# Side-chain requirements for a minibinder against an AraC-type domain

A site made largely of loops asks a binder to do two things at once: bury nonpolar surface and supply partners for exposed backbone groups. This one also presented histidines, prolines, arginines and aromatic rings on neighbouring strands. It belonged to an AraC-type arabinose-binding/dimerisation domain-containing protein from Streptosporangiaceae.

Target sequence: MTVVRAGSRWRDHRPAWSDLTAAGIFRMPAAGGHFDRHHHDCAEYWLIINGQATVWSGGHTYHVGPGDLLCTPTGDEHDILAVHSPLLGFFFEGPLPPGGRPGHLHTSPEQAAGHAVPLLPLPTDFTGSHHLA

The starting minibinder, 92 residues long: MLVFDSLDEFLRAVDRHLDRNPDAGPSAWRGADPSTGELTLLVVVYTLDDNGAVTKQRFVFRGNGRDPRLVRRARRYYDRILEASRDSRLLH

Structure prediction before any mutation:
């Protein structure tokens, strides 16, 4: 049984028995956040640890907060459209199939260039979780 | 944004920037214009400053997408950047 410490790179510490392609902490500050809409050749999961955001996955917009798991299948785009507070999450990626490419894949150079992620007020109709259970 | 018409100069500039910023998160795109055949290779390197704010530097190469040696070299580099992006703490 192996513990991978927070802040460690998955590539350097991956247990040999694990088939996860990547895993780690991600953050988005309240000010100055930036993100590139992308897809992967594997599934990707975002577990929100703290904060609230409005995100995009597979053609749909979702409100996410602490304890929520955003599940994006292979080939579907995902994105962070806005944060409503500083965001902290843990991502992990499923197995990469034969011939699969690692990392962020984009359908246009504009996606790869990325966009600013604004801090916006929490929507009055916010549907994400408010607290880690 | 830095624009290059030499793949060698592009590669050196991106590699130098990544070497100076070992925690950087790179993002990349590669494509060809179907009407002109122009090959574009874009690398965006994200860095985190001391205040936690994200900054970015864009590198663009444009060249002859009908040159098979050039296309192969650009693809190999693109694949290396994709592999490097999985190690990023900034992008996922």
């Amino acid at each position: 049984m192996t513990v991978v410490r927070a802040g460690s790179r998955w590539r350097d510490h991956r247990p040999a028995w694990s088939d996860l392609t990547a895993a780690g902490i991600f953050r988005m500050p309240a000010a100055g956040g930036h993100f590139d809409r992308h897809h992967h050749d594997c599934a990707e999961y975002w577990l929100i640890i703290n904060g609230q955001a409005t995100v995009w996955s597979g053609g749909h917009t979702y409100h996410v907060g602490p304890g929520d798991l955003l599940c994006t299948p292979t080939g579907d785009e995902h994105d962070i459209l806005a944060v409503h507070s500083p965001l902290l999450g843990f991502f992990f990626e499923g197995p990469l199939p034969p011939g699969g490419r690692p990392g962020h894949l984009h359908t246009s150079p504009e996606q790869a260039a990325g966009h600013a992620v604004p801090l916006l007020p929490l929507p009055t109709d916010f549907t994400g979780s408010h607290h880690l259970a | 944004m830095l624009v290059f018409d030499s793949l060698d100069e592009f590669l050196r500039a991106v590699d130098r920037h990544l070497d100076r910023n070992p925690d950087a998160g790179p993002s990349a795109w590669r494509g060809a214009d179907p009407s002109t055949g122009e090959l574009t290779l874009l690398v965006v390197v994200y860095t985190l400053d001391d205040n936690g704010a994200v900054t970015k530097q864009r590198f663009v190469f444009r060249g002859n997408g009908r040159d098979p040696r050039l296309v192969r070299r650009a693809r190999r580099y693109y694949d290396r950047i994709l592999e490097a992006s999985r190690d990023s703490r900034l992008l996922h």

All structures and effects described here were predicted by modelling, and none was checked by experiment. Mutations were always made in the binder, and each design was built on and compared with the running best.

## The C-terminus, the sheet and the first helix

Mutating histidine 92 to isoleucine left predicted affinity essentially unchanged. The histidine, the binder's last residue, had rested against target Phe26 and Phe91, whereas isoleucine only grazed target Arg27. The original contact therefore seemed to contribute little, and the starting design remained the running best.

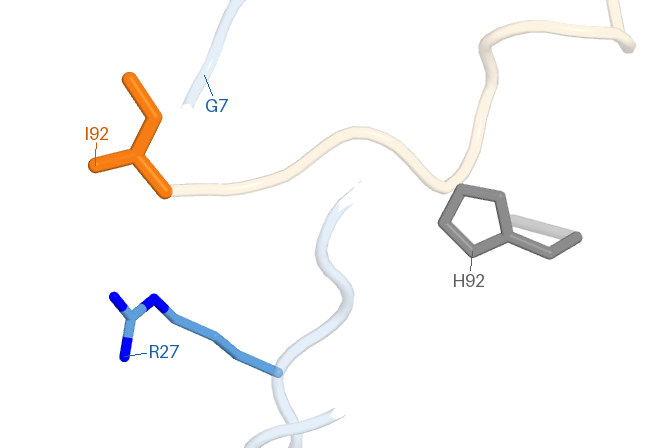
Histidine 92 to isoleucine near target Gly7 and Arg27, with the old binder laid onto the new pose; in the close-ups, old side chains are gray, new ones orange and target residues blue. Only one of the repeated predictions is pictured each time, with dashes for its possible hydrogen bonds; a bond that most other predictions lack is treated as absent in the text.

The next design combined leucine 42 to phenylalanine with histidine 92 to phenylalanine, and predicted affinity increased greatly. On the third strand, Phe42 extended leucine's contact with target Pro109 to Ala112 and Ala113. Phe92 settled among target Phe26, Phe35, Trp46, Ile80 and Phe91, while its backbone hydrogen-bonded to target His38 and His104. Both rings plausibly buried more nonpolar surface, although their contributions could not be separated. Both were carried forward.

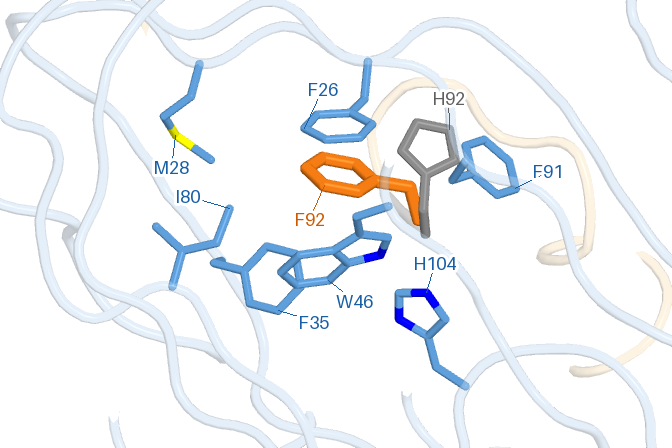
Histidine 92 to phenylalanine, among target Phe26, Phe35, Trp46, Ile80 and Phe91.

Glutamate 9 to alanine made no appreciable difference to predicted affinity. Neither side chain at this first-helix position touched the target consistently, and glutamate was retained.

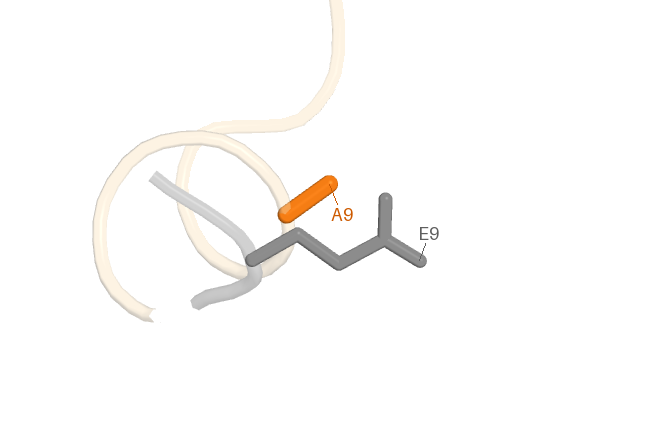
Glutamate 9 to alanine, with no target residue close enough to be drawn.

With lysine 56 to aspartate and phenylalanine 92 to tryptophan, predicted affinity was lower. Lys56, on the fourth strand, had lain against target His34 and hydrogen-bonded to it and to the Ala113 backbone; the short aspartate made no lasting contact. Tryptophan stayed in the aromatic pocket, gaining target Met28 but losing target Trp46. The missing lysine bonds offered a likely explanation, though the larger ring may also have mattered. Neither mutation was kept.

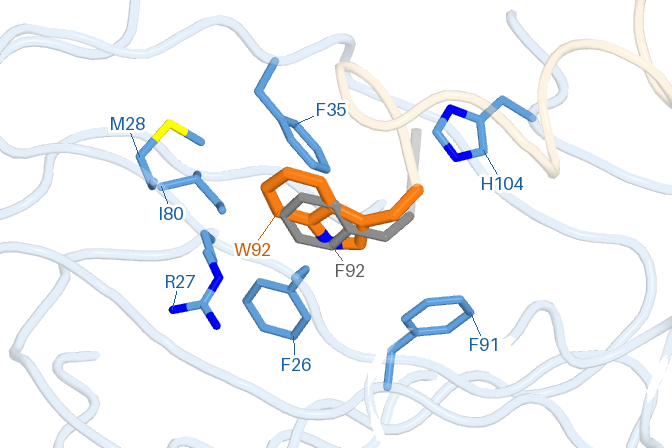
Phenylalanine 92 to tryptophan, beside target Phe26, Met28, Phe35, Ile80 and Phe91.

## The sheet face and the second helix

Predicted affinity held steady when arginine 58 was mutated to glutamate. Both residues merely brushed target Ala113, suggesting that charge mattered little at this fourth-strand position. The running best was unchanged.

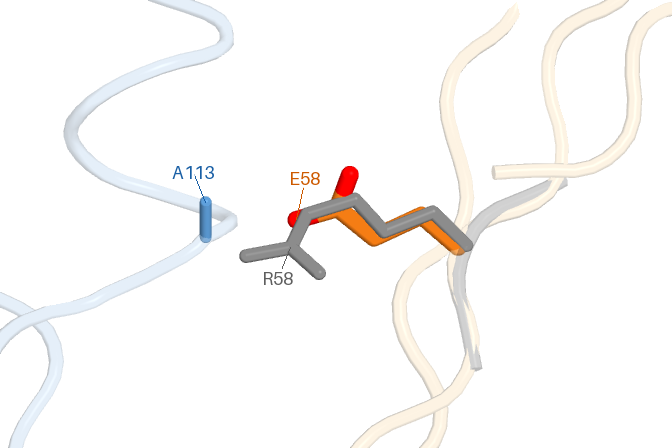
Arginine 58 to glutamate, near target Ala113.

Together, phenylalanine 42 to valine, glutamate 83 to aspartate and phenylalanine 92 to tyrosine were expected to reduce affinity sharply. Valine scarcely reached target Pro109. Asp83, on the second helix, kept a salt bridge to target Arg11 but lost contact with Pro102. Tyr92 retained only target Phe91, perhaps because its hydroxyl was hard to accommodate in a nonpolar pocket. Any of these losses could have contributed, and the design was discarded.

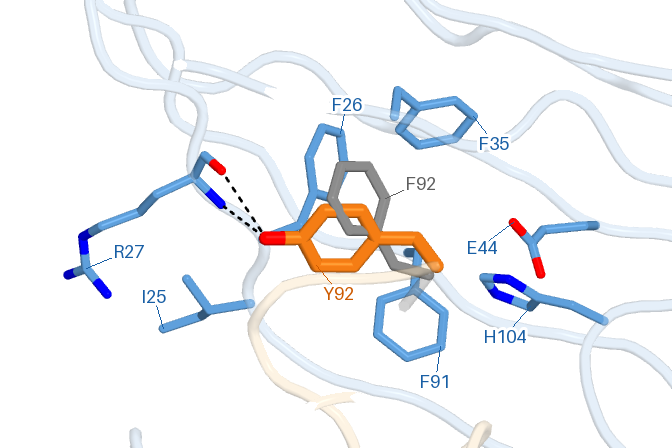
Phenylalanine 92 to tyrosine, with target Phe26, Phe35, Glu44, Phe91 and His104.

For tyrosine 46 to leucine, tyrosine 78 to serine and leucine 82 to valine, predicted affinity was much lower. Binder Tyr46, on the third strand, had hydrogen-bonded to the backbone of target Ala112, Ala113 and Gly114; leucine, lacking a hydroxyl, kept only the contact with target His34. On the second helix, Ser78 lost a marginal contact with target Leu105, and Val82 exchanged target Arg101, Pro102 and Leu105 for Gly103 and His104. The smaller side chains probably fitted less closely, and none was retained.

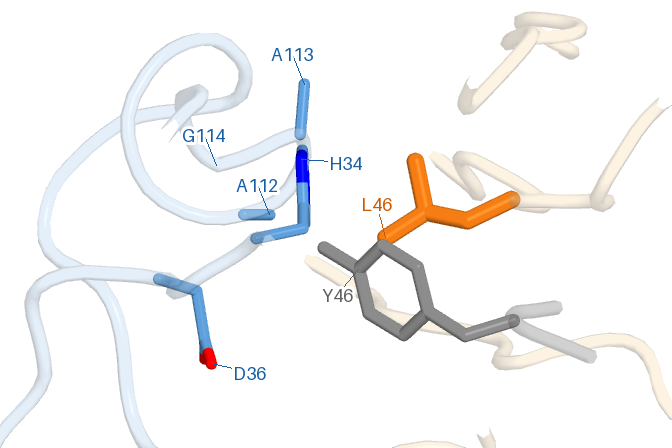
Tyrosine 46 to leucine, near target His34, Asp36, Ala112, Ala113 and Gly114.

A design carrying valine 44 to alanine, glutamate 83 to leucine and phenylalanine 92 to leucine showed a large decrease in predicted affinity. Ala44, on the third strand, loosened valine's contact with target Ala113. Leu83 still met target Pro102 but could not pair with Arg11. Leu92 touched only target Phe35, which suggested, as isoleucine had, that hydrophobicity alone did not seat a residue in the pocket. These mutations were dropped.

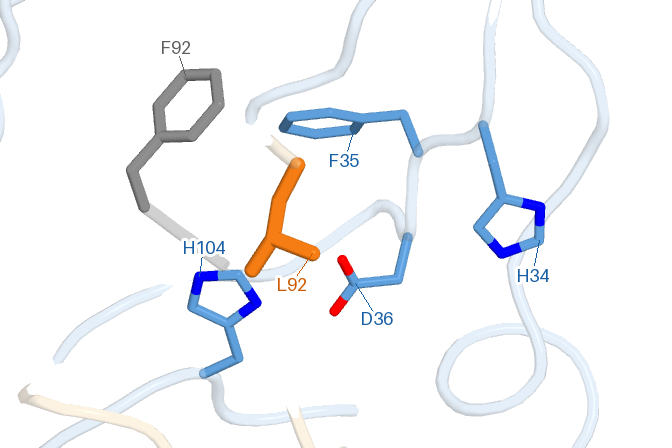
Phenylalanine 92 to leucine near target His34, Phe35, Asp36 and His104, with the old binder laid onto the new pose.

Alanine 28 to lysine, lysine 56 to serine and arginine 86 to glutamine were together expected to reduce affinity severely. The complex could not be modelled reliably, so the new contacts were unknown. Previously, the Ala28 backbone had bonded to target His106, Lys56 to target His34 and Ala113, and Arg86 had lain against target Pro102. No single cause could be assigned, and the running best stood.

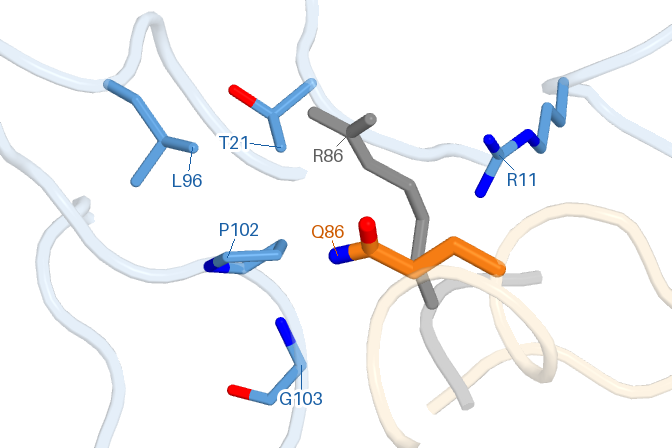
Arginine 86 to glutamine near target Arg11, Pro102 and Gly103, with the variant laid onto the earlier design's pose.

When tyrosine 46 to tryptophan was combined with arginine 58 to glutamate and arginine 86 to alanine, predicted affinity increased. Binder Trp46 gave up tyrosine's hydrogen bonds but spread across target His34, Phe35, Asp36 and Gly114. On the second helix, Ala86 kept the contact with target Pro102 while removing a positive charge close to target Arg11. Glu58 remained peripheral and had been neutral alone, so broader packing, reduced repulsion or both probably accounted for the gain. This design became the running best.

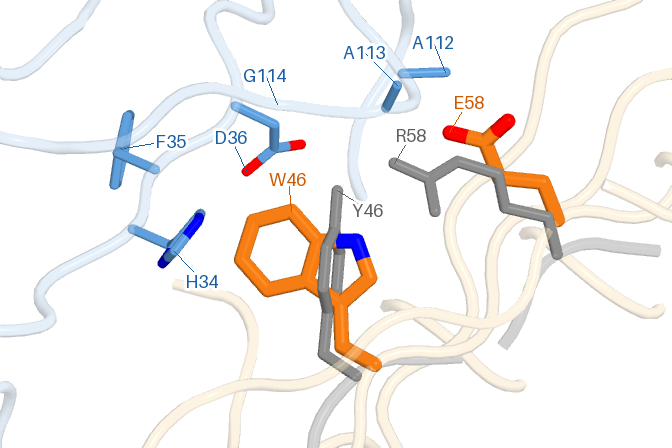
Tyrosine 46 to tryptophan and arginine 58 to glutamate, with target His34, Phe35, Asp36, Ala113 and Gly114.

Predicted affinity decreased with phenylalanine 42 to leucine, tryptophan 46 to tyrosine and phenylalanine 92 to histidine, all returns to starting residues. Leu42 reached only target Pro109, and His92 only target Phe91. Tyr46 recovered hydrogen bonds to the target backbone but lost Phe35 and Asp36. The result supported the three replaced rings as a group, and they stayed.

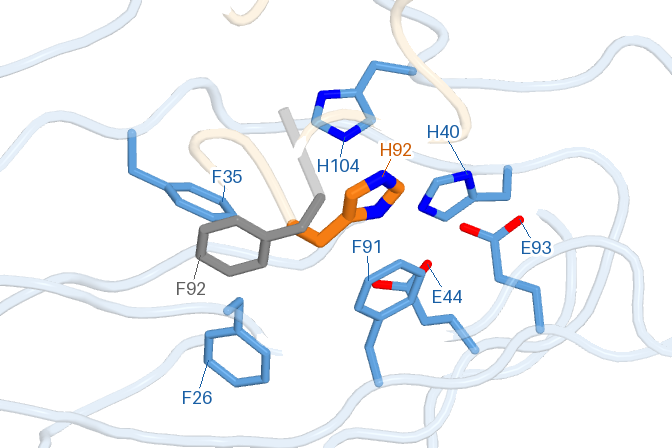
Phenylalanine 92 to histidine, near target Phe26, Phe35, Glu44 and Phe91.

Phenylalanine 42 to valine, alanine 86 to arginine and leucine 91 to phenylalanine gave a far lower predicted affinity. Valine again made only glancing contact with target Pro109 and lost Ala112 and Ala113. Position 86 still touched target Pro102, and position 91, in the terminal loop, still touched target His104. Elsewhere, binder Ser85 lost its bond to that histidine's backbone. Poor packing at position 42 was a plausible but unisolated cause, and the design was set aside.

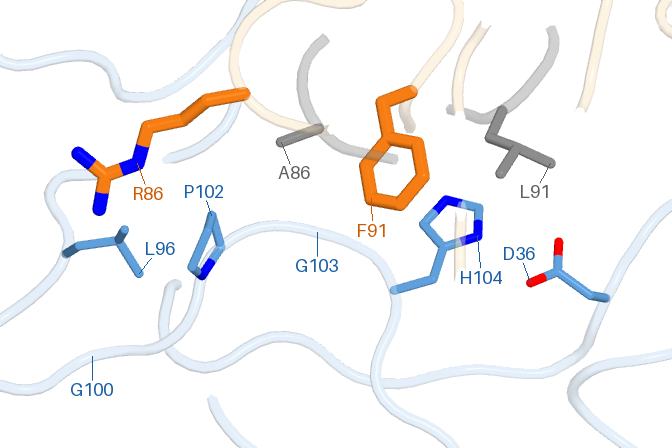
Alanine 86 to arginine and leucine 91 to phenylalanine, near target Asp36, Pro102, Gly103 and His104.

## The second strand

Alanine 28 to glutamate was expected to reduce affinity. The backbone hydrogen bond to target His106 survived, so the contacts did not explain the decrease. Alanine was retained.

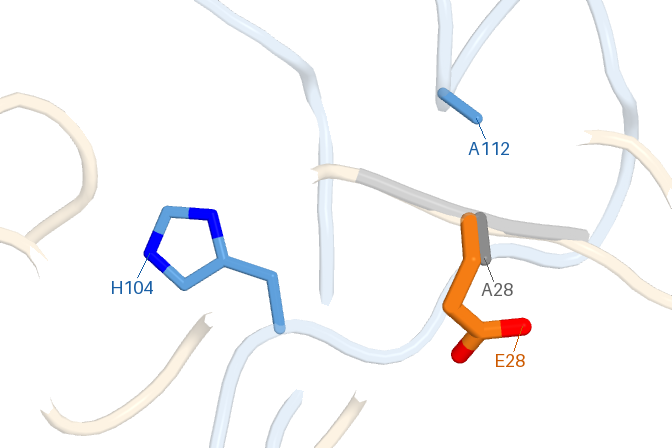
Alanine 28 to glutamate, near target His104 and Ala112.

Serine 27 to threonine was expected to enhance affinity. Threonine preserved serine's hydrogen bond to the backbone of target Ala112 and also nestled against that residue and target His106. Its extra methyl group apparently filled a small space without sacrificing the hydroxyl. The mutation entered the running best.

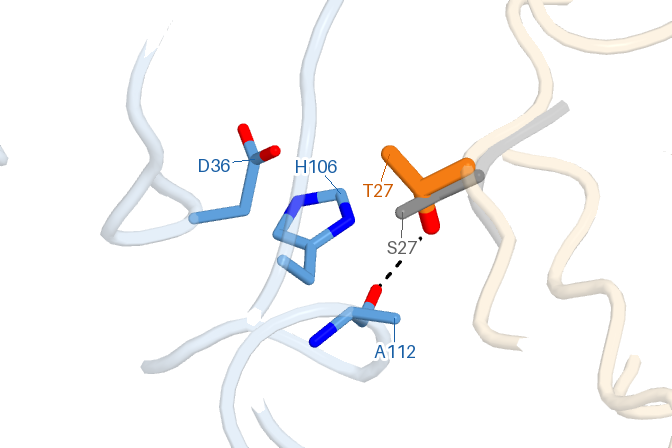
Serine 27 to threonine, with target Asp36, His106 and Ala112.

## The edges of the interface

With aspartate 87 mutated to tryptophan, predicted affinity was lower. At the end of the second helix, a salt bridge to target Arg11 gave way to packing against target Trp10 and Arg11. Binder Trp29 and Lys56 also lost hydrogen bonds, to the target Thr107 backbone and His34 respectively, hinting that the bulky ring disturbed the wider fit. It was not kept.

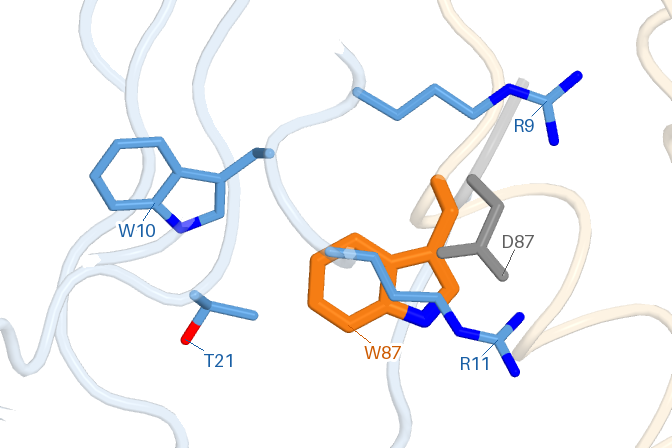
Aspartate 87 to tryptophan, near target Arg9, Trp10, Arg11 and Thr21.

Aspartate 87 to serine left predicted affinity about the same. Serine still touched target Arg11 but formed no salt bridge. The charge pair thus seemed dispensable, making bulk the likelier explanation for the tryptophan result. Aspartate remained in the running best.

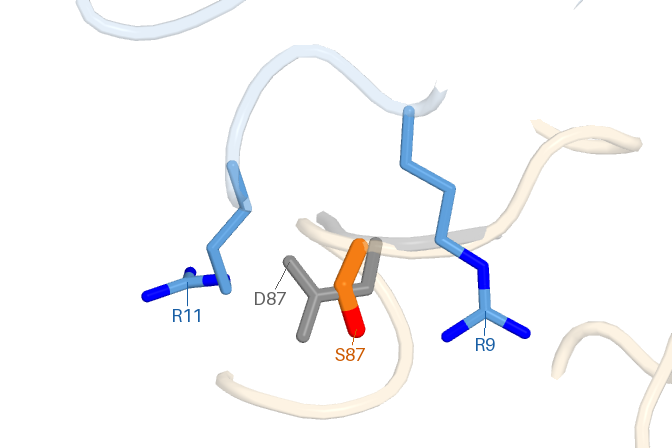
Aspartate 87 to serine, near target Arg9 and Arg11.

Pairing alanine 28 to leucine with valine 54 to phenylalanine had little effect on predicted affinity. Leu28 kept the backbone bond to target His106. On the fourth strand, Phe54 extended valine's contact with target His34 to Pro29 and Gly33 and formed a backbone bond with Gly32. However, binder Trp46 lost target Phe35 and Asp36, so gains and losses may have cancelled. Neither mutation was adopted.

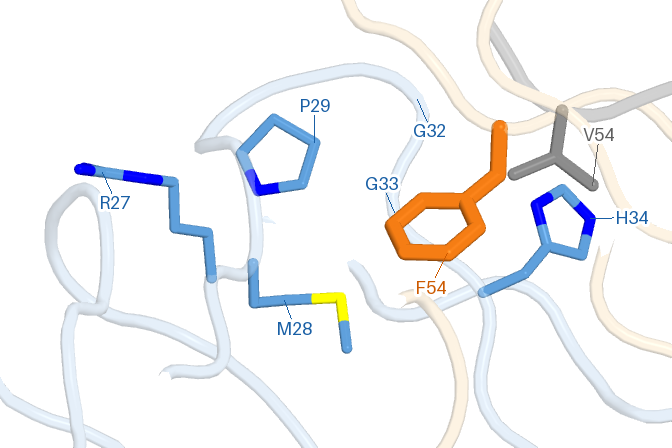
Valine 54 to phenylalanine, near target Pro29, Gly32, Gly33 and His34.

## The assembled interface

The best design overall differed from the start by Thr27, Phe42, Trp46, Glu58, Ala86 and Phe92. Its interface was modelled with confidence, and its predicted affinity was far higher than that of the starting design.

Final sequence: MLVFDSLDEFLRAVDRHLDRNPDAGPTAWRGADPSTGELTLFVVVWTLDDNGAVTKQEFVFRGNGRDPRLVRRARRYYDRILEASADSRLLF

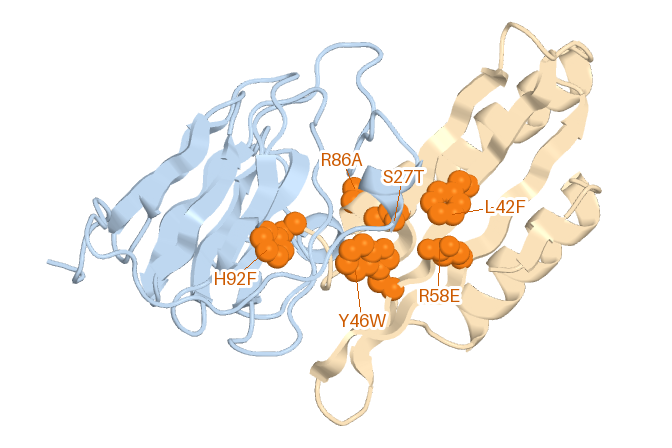
The final complex, with the target in pale blue, the binder in pale orange and side chains that differ from the start as orange spheres.

The predictions favored an interface carried by aromatic binder residues: phenylalanine 92 in the pocket around target Phe26, Phe35 and Phe91, phenylalanine 42 across target Pro109, Ala112 and Ala113, and tryptophan 46 along the target's His34 loop. These preferences came mostly from combined mutations; the only isolated gain came from threonine 27, which offered both a hydroxyl and compact packing. Supporting them on the binder were Trp29 along target His106 to Pro109, the long hydrogen-bond donor Lys56 beside target His34, and Leu82 and the small, uncharged Ala86 against target Pro102.

The predictions argued against glutamate at binder position 28 and tryptophan at 87. Less directly, they disfavored smaller side chains at 42, 46, 56 and 82, arginine at 86, and aliphatic or more polar replacements for Phe92. Charge appeared to matter little at binder positions 9, 58 and 87.